# Fitting a nanobody to anhydro-N-acetylmuramic acid kinase

A phenylalanine near the end of a helix is the landmark of this site on anhydro-N-acetylmuramic acid kinase from Eubacteriales. A tyrosine follows it, and nearby strands add a largely hydrophobic patch.

Target sequence: MTKRLLIREITPDDVDALYRIYGDERVTRYIPGLQKDPEEERRLTKAYIESAYAFYGFGLWVVLERSTGRLIGRVGLTPRQMGDCCVLELGYVIDAGCWRQGYAAEACEAAIRYAREELDCGELNAFIRVGNTASIALAEKLGFRYFDRWEQDGFQFVWYVKDLCDTLYNME

Starting nanobody: QLQLVESGGGLVQAGGSLRLSCTASGSVIGQGWFRQGPGKEREFVAVIIIFINKTYYVDSVKGRFTISRDNAKNTLYLQMNSLKSEDTAVYYCAAEDLDDPYGLYWGKGTRVTVSS

The predicted pose of the binder on its target:
């Protein structure tokens, strides 16, 4: 998938490894955690597999370090409800023990490439909790540009957009 | 709860055509078709990914099947042309609800039988 990463569909067997990652408060400071009951999380994962992978062919994948086989996070493309419509959102999480090694950027670059090349999608969106300066810096590094503020479910987000259109090269 | 009602199945000779319909009772962000042949697992056939306005087909039906949608009637269609015996299956409509994105909703299915 990438130089250092394998990115693949989640299976119910991956759920236990996610609890190690989401058990770190640094990871969940700006994003929701998992279900308290791992069996409920496995049930939701099975439902997700049918609605994302089997139906759309894309979604929120798991990220493994190729050299060790260790699951270190997630990255992907998901629908984000915006009032009465949906947009395509880029999302990721990386194990806190693996931060500052460029893994998030590498994973996100692969997901962006998929959205451009396989989906022929014209834009991607990122919604980042206010105060999450690391994710904001990453979005800017990846070529997302600030678009607006967005309030949802009592939380304040900065809304970033990346234009994926190879619009009209040499069009007159 | 989102409801999906299929129709249009039937018996048809090889080379013939059928059009399946699936009406949704509420808003959806993706709507598509799966099928299950005798003694086989359910397999993906086609989808409209409404929120990015893209369609996708399994390779075995490309060029023969066309998925489309009438937004005013909230109805998905599958136009099946050049039917083959291996297309014999129960065809299920599936959808993802805008208001409940946890998993798919399913219709009860409509049977398509392609005779030689």

None of these nanobodies was made or assayed; all structures and binding effects are predictions. Each design altered the best one so far, the incumbent, and only favorable changes were kept. Numbering is sequential along each chain and follows no antibody scheme.

## 1. I52→L

The binder's I52, which rested against target F58, L88 and C121, was exchanged for its isomer. This was computed to be unfavorable. Leucine only grazed F58 and C121, and binder I29 lost target C86. The patch probably suited a side chain that branched closer to the backbone.

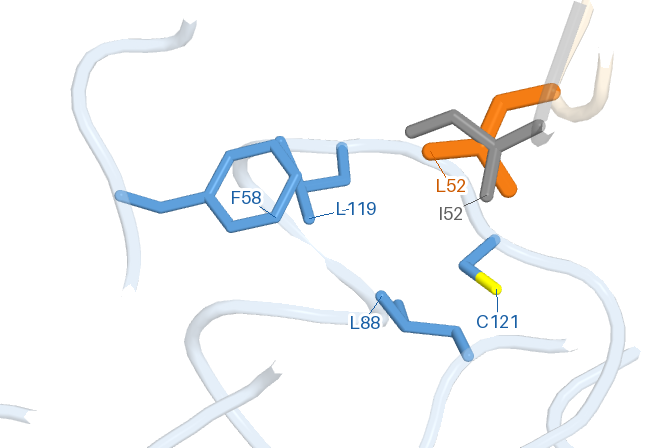
I52→L, with the old side chain in gray, the new one in orange, and target F58, L88, L119 and C121 in blue. The close-ups each come from a single predicted structure, whose polar contacts are dashed; the description keeps to bonds found in a majority of the models.

## 2. G32→R

Arginine replaced binder G32, which lay just within reach of target F55. The change was computed to be strongly unfavorable. The nanobody could no longer be placed reliably, so crowding by the long, charged side chain is only a guess at the cause.

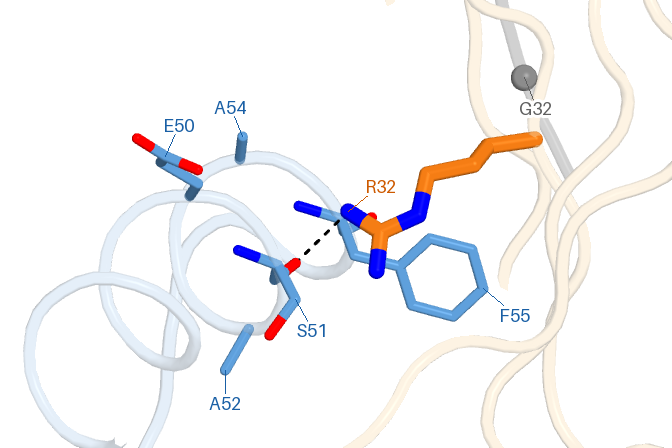
G32→R near target E50, S51, A54 and F55.

## 3. A94→R

Binder A94, another marginal neighbor of target F55, also became arginine. The computed effect was about neutral, and alanine stayed. Arginine did lie against F55, but the cost of partly burying its charge may have offset that contact.

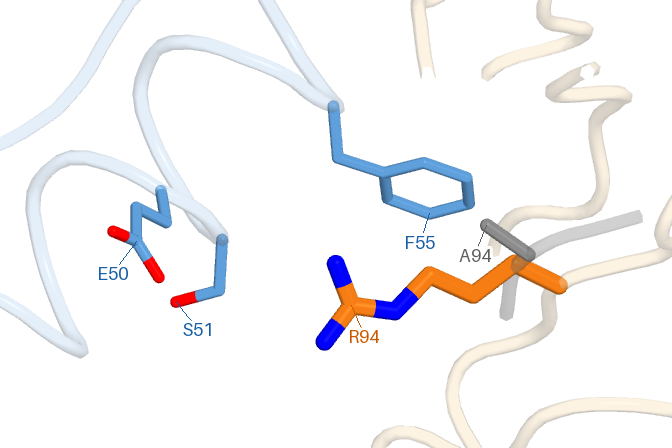
A94→R beside target E50, S51 and F55.

## 4. D99→T

The binder's D99 made only glancing contact with target Q81. Threonine here was computed to be favorable, and this design became the incumbent.

T99 was no more engaged than aspartate, and the gains appeared elsewhere. The backbone of binder G30 hydrogen-bonded to target Y56, binder K54 bonded to the backbone of target L119, and binder Y102 reached target L44. The effect was probably indirect, through the way the binder's loop settled.

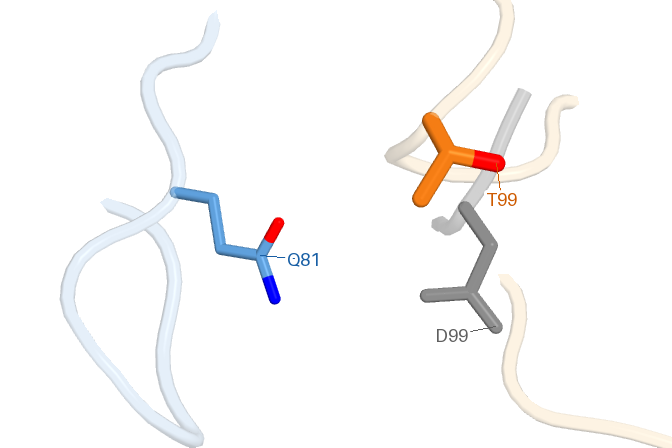
D99→T next to target Q81.

## 5. K54→R

Binder K54 formed a salt bridge with target D120 as well as its bond to the L119 backbone. Arginine, which keeps the charge, was computed to be unfavorable. It bonded to the backbone of target E118 and leaned on L119, but the salt bridge disappeared, as did the contact of binder F51 with target Y56. Lysine's reach seemed the better match for D120.

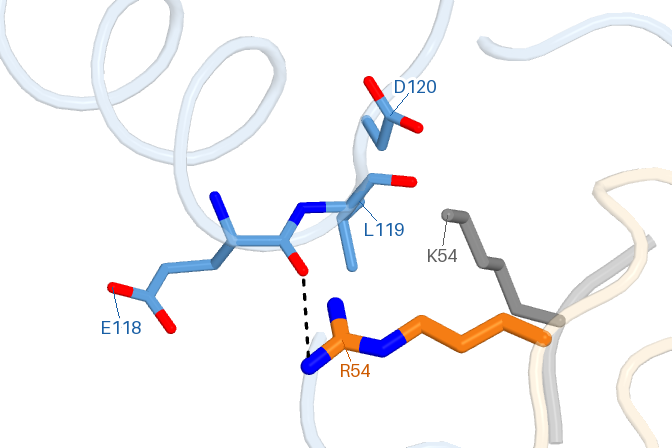
K54→R with target E118, L119 and D120.

## 6. Y102→L

Leucine took the place of binder Y102, which lay against target L44. The result was computed to be unfavorable. L102 merely brushed target A47 and S51. Binder G30 and F51 lost their contacts with target Y56, and binder I52 lost target C121. In this pose, leucine may have been too short to brace the loop.

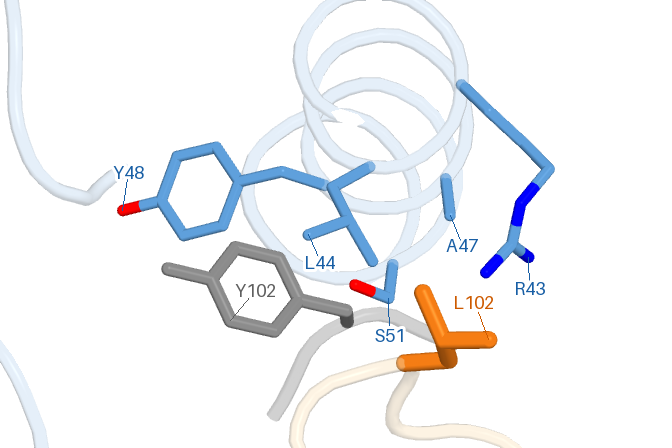
Y102→L among target L44, A47, Y48 and S51.

## 7. I29→L

Binder I29 sat on target P79 and C86. Moving its branch point by changing it to leucine was computed to be highly unfavorable. No dependable model of the complex emerged. Isoleucine's shape may have supported the binder's loop, but there were no contacts from which to judge.

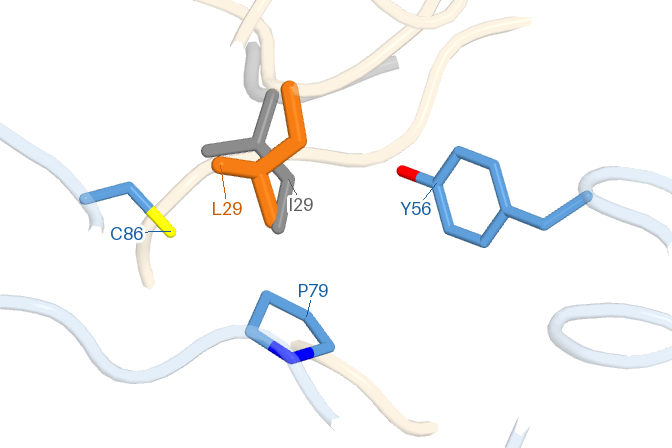
I29→L near target Y56, P79 and C86.

## 8. E96→A

The binder's E96 both pressed against target Y56 and hydrogen-bonded to it. Cutting it back to alanine was computed to be favorable, so the incumbent now carried A96 alongside T99.

Alanine only skimmed target F55 and Y56. However, binder I49 and A94 closed onto F55, and binder L98 gained target C85. Binder G30 and F51 gave up their contacts with target Y56, and binder I29 left target P79. Removing a long, charged side chain probably let the hydrophobic surfaces reseat, which can be worth more than a hydrogen bond.

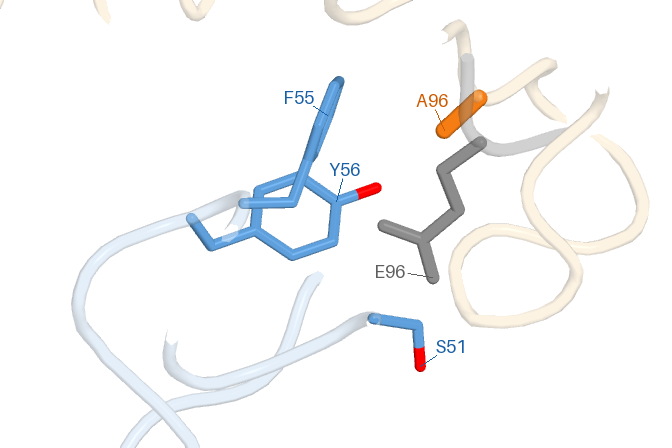
E96→A facing target S51, F55 and Y56.

## 9. A96→K

Binder A96, in light contact with target F55 and Y56, was then lengthened to lysine. This design was computed to be unfavorable. Lysine lay against both rings, and binder I29 and Y102 regained target P79 and L44. But binder I49 lost F55, L98 lost target C85, and P101 lost its backbone hydrogen bond to target Y56. As with glutamate, a long, charged residue here seemed to make contacts at its neighbors' expense.

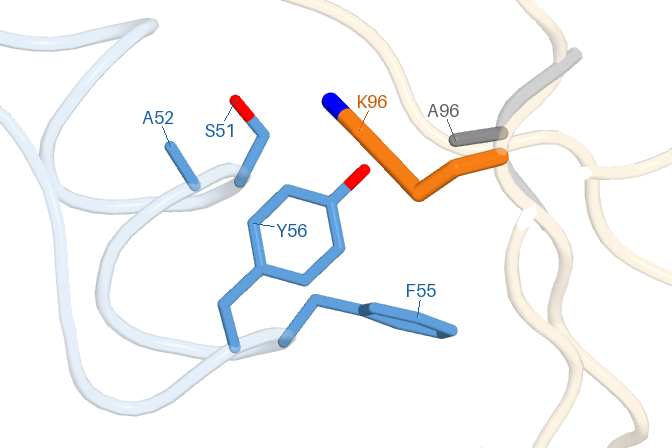
A96→K with target S51, A52, F55 and Y56.

## 10. F51→M

The ring of binder F51 nestled among target F58, P79, C86, V87 and L88. Methionine was computed to be markedly unfavorable. It kept all those partners except F58, while binder I52 lost target C121 and binder Y102 lost target Y56. A flexible chain was presumably a poor substitute for a broad, rigid ring.

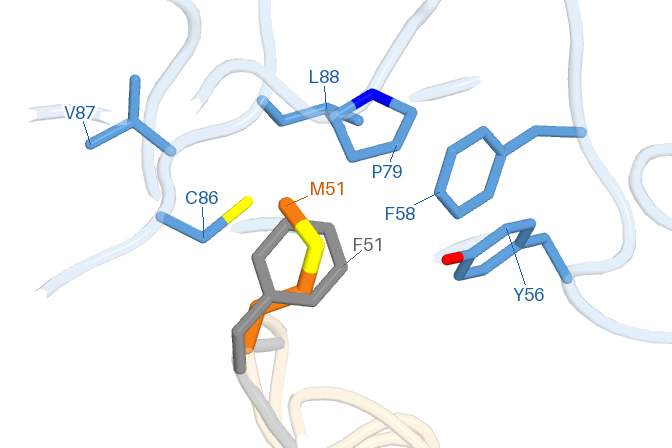
F51→M amid target F58, P79, C86, V87 and L88.

## 11. L104→M

Binder L104, which covered target S51 and F55, became methionine. The exchange was computed to be unfavorable. Both contacts survived and binder I52 picked up target L119, but binder I49 came off F55. Leucine's compact branching may have fitted better beside that ring.

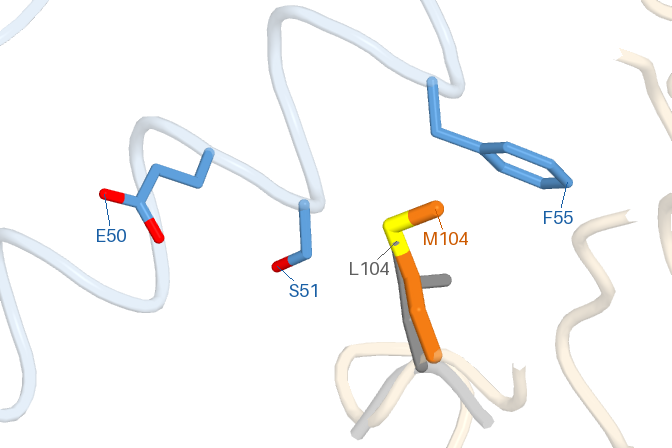
L104→M beside target E50, S51 and F55.

## 12. V47→I

The binder's V47 also bore on target F55. Adding one carbon to make isoleucine was computed to be unfavorable. I47 still met the ring, but again binder I49 lost F55 while I52 gained target L119. This suggested little spare room around the phenylalanine.

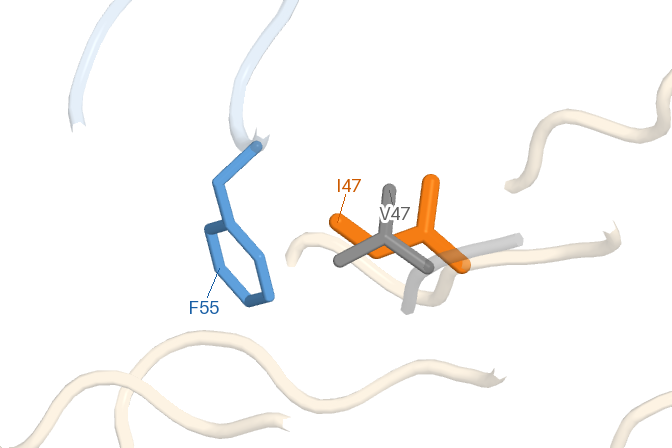
V47→I next to target F55.

## 13. F51→I

Isoleucine replaced binder F51 in the patch running from target F58 to L88. It was computed to be strongly unfavorable. Only the P79 and C86 contacts remained. Binder I29 regained P79, but A94 lost target F55 and Y102 lost its backbone hydrogen bond to target S51. The shorter side chain apparently could not span the patch.

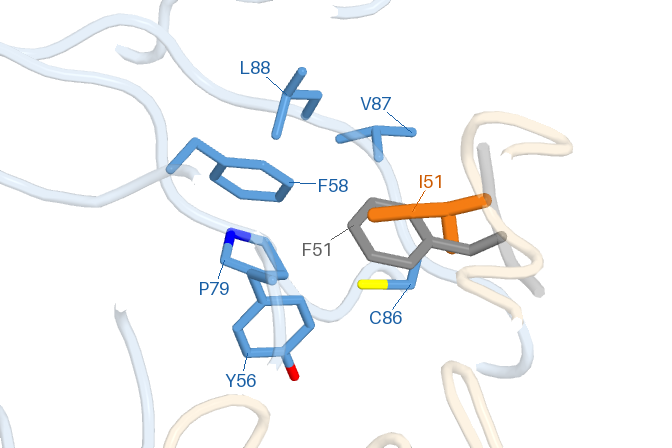
F51→I with target F58, P79, C86, V87 and L88.

## 14. Q31→L

Binder Q31, at the fringe of target F55, was changed to leucine. The added hydrophobicity was computed to be unfavorable. Leucine engaged the ring no better. Binder A96 settled against target F55 and Y56 and binder I29 against target P79, but binder I49 and A94 left F55 and I52 left target C121. The change seemed to disturb the packing while adding none of its own.

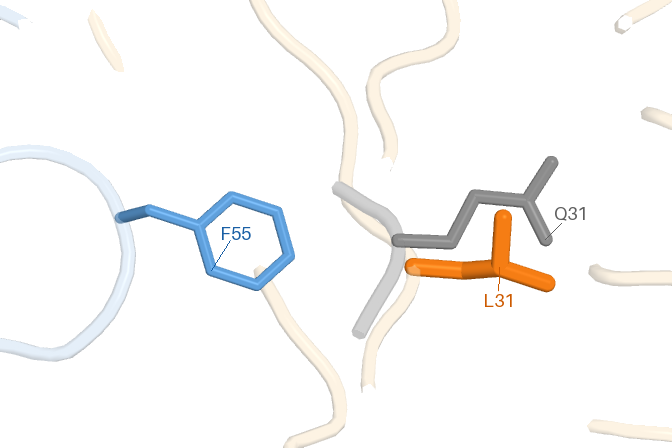
Q31→L near target F55.

## 15. F51→Y

Binder F51, seated against target F58 and the strand residues, gained a hydroxyl. Tyrosine was computed to be unfavorable, though less so than methionine or isoleucine. It held target P79, C86, V87 and L88 but lost F58. Binder I49 shifted from target F55 to F58, and binder Y102 added packing against target S51. The ring probably preserved much of the fit, with the polar tip harder to accommodate.

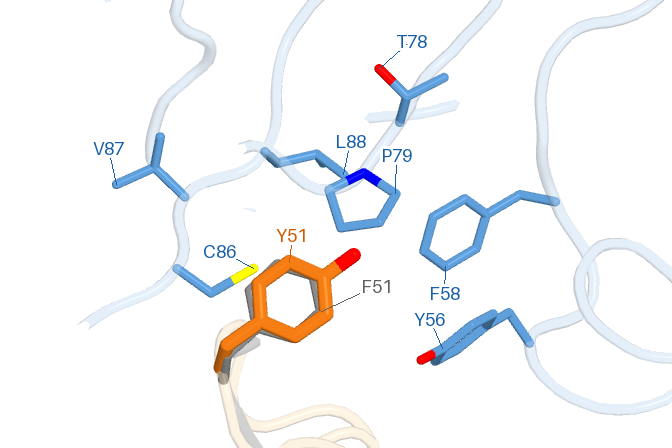
F51→Y among target F58, T78, P79, C86, V87 and L88.

## 16. F51→L

Leucine was also placed at binder F51, whose partners included target F58 and L88. This was computed to be very unfavorable. Leucine reached neither, retaining P79, C86 and V87. Some contacts formed elsewhere, but binder I52 lost target C121 and binder A94 lost target F55. Hydrophobicity without a ring appeared insufficient here.

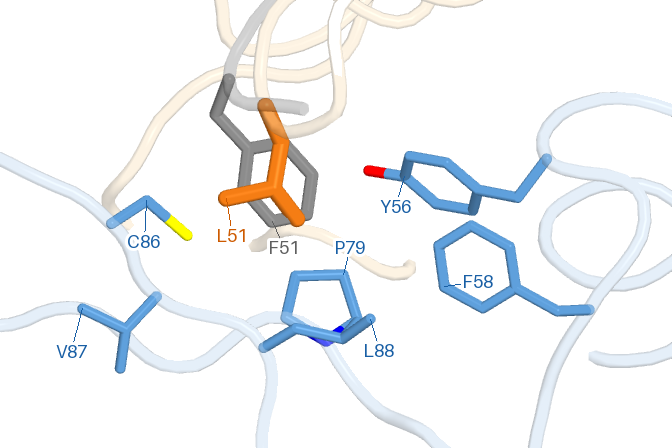
F51→L amid target F58, P79, C86, V87 and L88.

## 17. A95→E

The binder's A95 had only a faint contact with target F55. Glutamate was computed to be severely unfavorable. It found no consistent partner on the target. Binder A96 gained F55 and I29 gained target Y56, but binder I49 and A94 lost F55 and L98 lost target D84. The extra bulk and charge may have distorted the base of the binding loop.

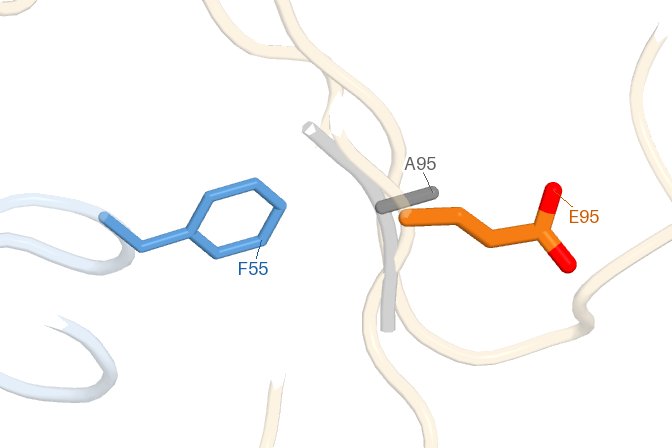
A95→E beside target F55.

## 18. Y102→L

By now binder Y102 lay against target Y48, A52, Y56 and P79, with a backbone hydrogen bond to target S51. Changing it to leucine in this setting was computed to be favorable, and the design became the incumbent. Leucine preserved all those interactions, while binder F51 regained target Y56 and binder W106 reached target E50.

The same change had been unfavorable in design 6, which differed only in having glutamate at binder position 96. E96→A had probably moved position 102 into a snugger hydrophobic site, where a smaller side chain fitted well.

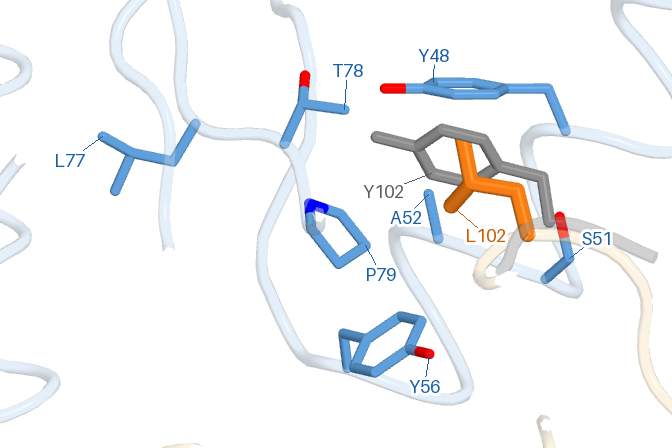
Y102→L with target Y48, S51, A52, Y56 and P79.

## The resulting nanobody

The best design combined D99→T, E96→A and Y102→L. It was computed to be far more favorable than the start, and its interface was predicted with confidence.

Final sequence: QLQLVESGGGLVQAGGSLRLSCTASGSVIGQGWFRQGPGKEREFVAVIIIFINKTYYVDSVKGRFTISRDNAKNTLYLQMNSLKSEDTAVYYCAAADLTDPLGLYWGKGTRVTVSS

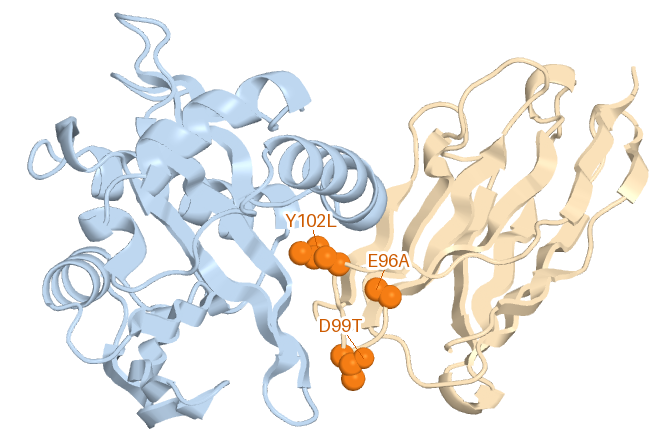
The whole final complex, with the target in pale blue, the binder in pale orange, and the side chains from E96→A, D99→T and Y102→L as orange spheres.

## What this target wants

The predictions favored a close hydrophobic collar around target F55, formed by binder F34, V47, A94 and L104. Target Y56 was held by binder I49, F51 and L102, with hydrogen bonds from the backbone of P101 and from the binder's own Y56. Along the target's strands, phenylalanine was preferred at binder position 51 and isoleucine at 29, with L98 covering the neighboring surface. Binder R42 added a salt bridge to target E50.

In the binder's long loop, the favored pattern was a small, uncharged residue at 96, threonine over aspartate at 99, and leucine at 102 once A96 was present. Binder I52 and K54 also fared better than their close relatives, although their contacts shifted as the design evolved.

The models argued against long, charged side chains at binder positions 32, 95 and 96, against losing the ring at 51, and against even modest substitutions near target F55 at binder positions 31, 47 and 104. An added contact was of little predicted value when it unseated the residues around it.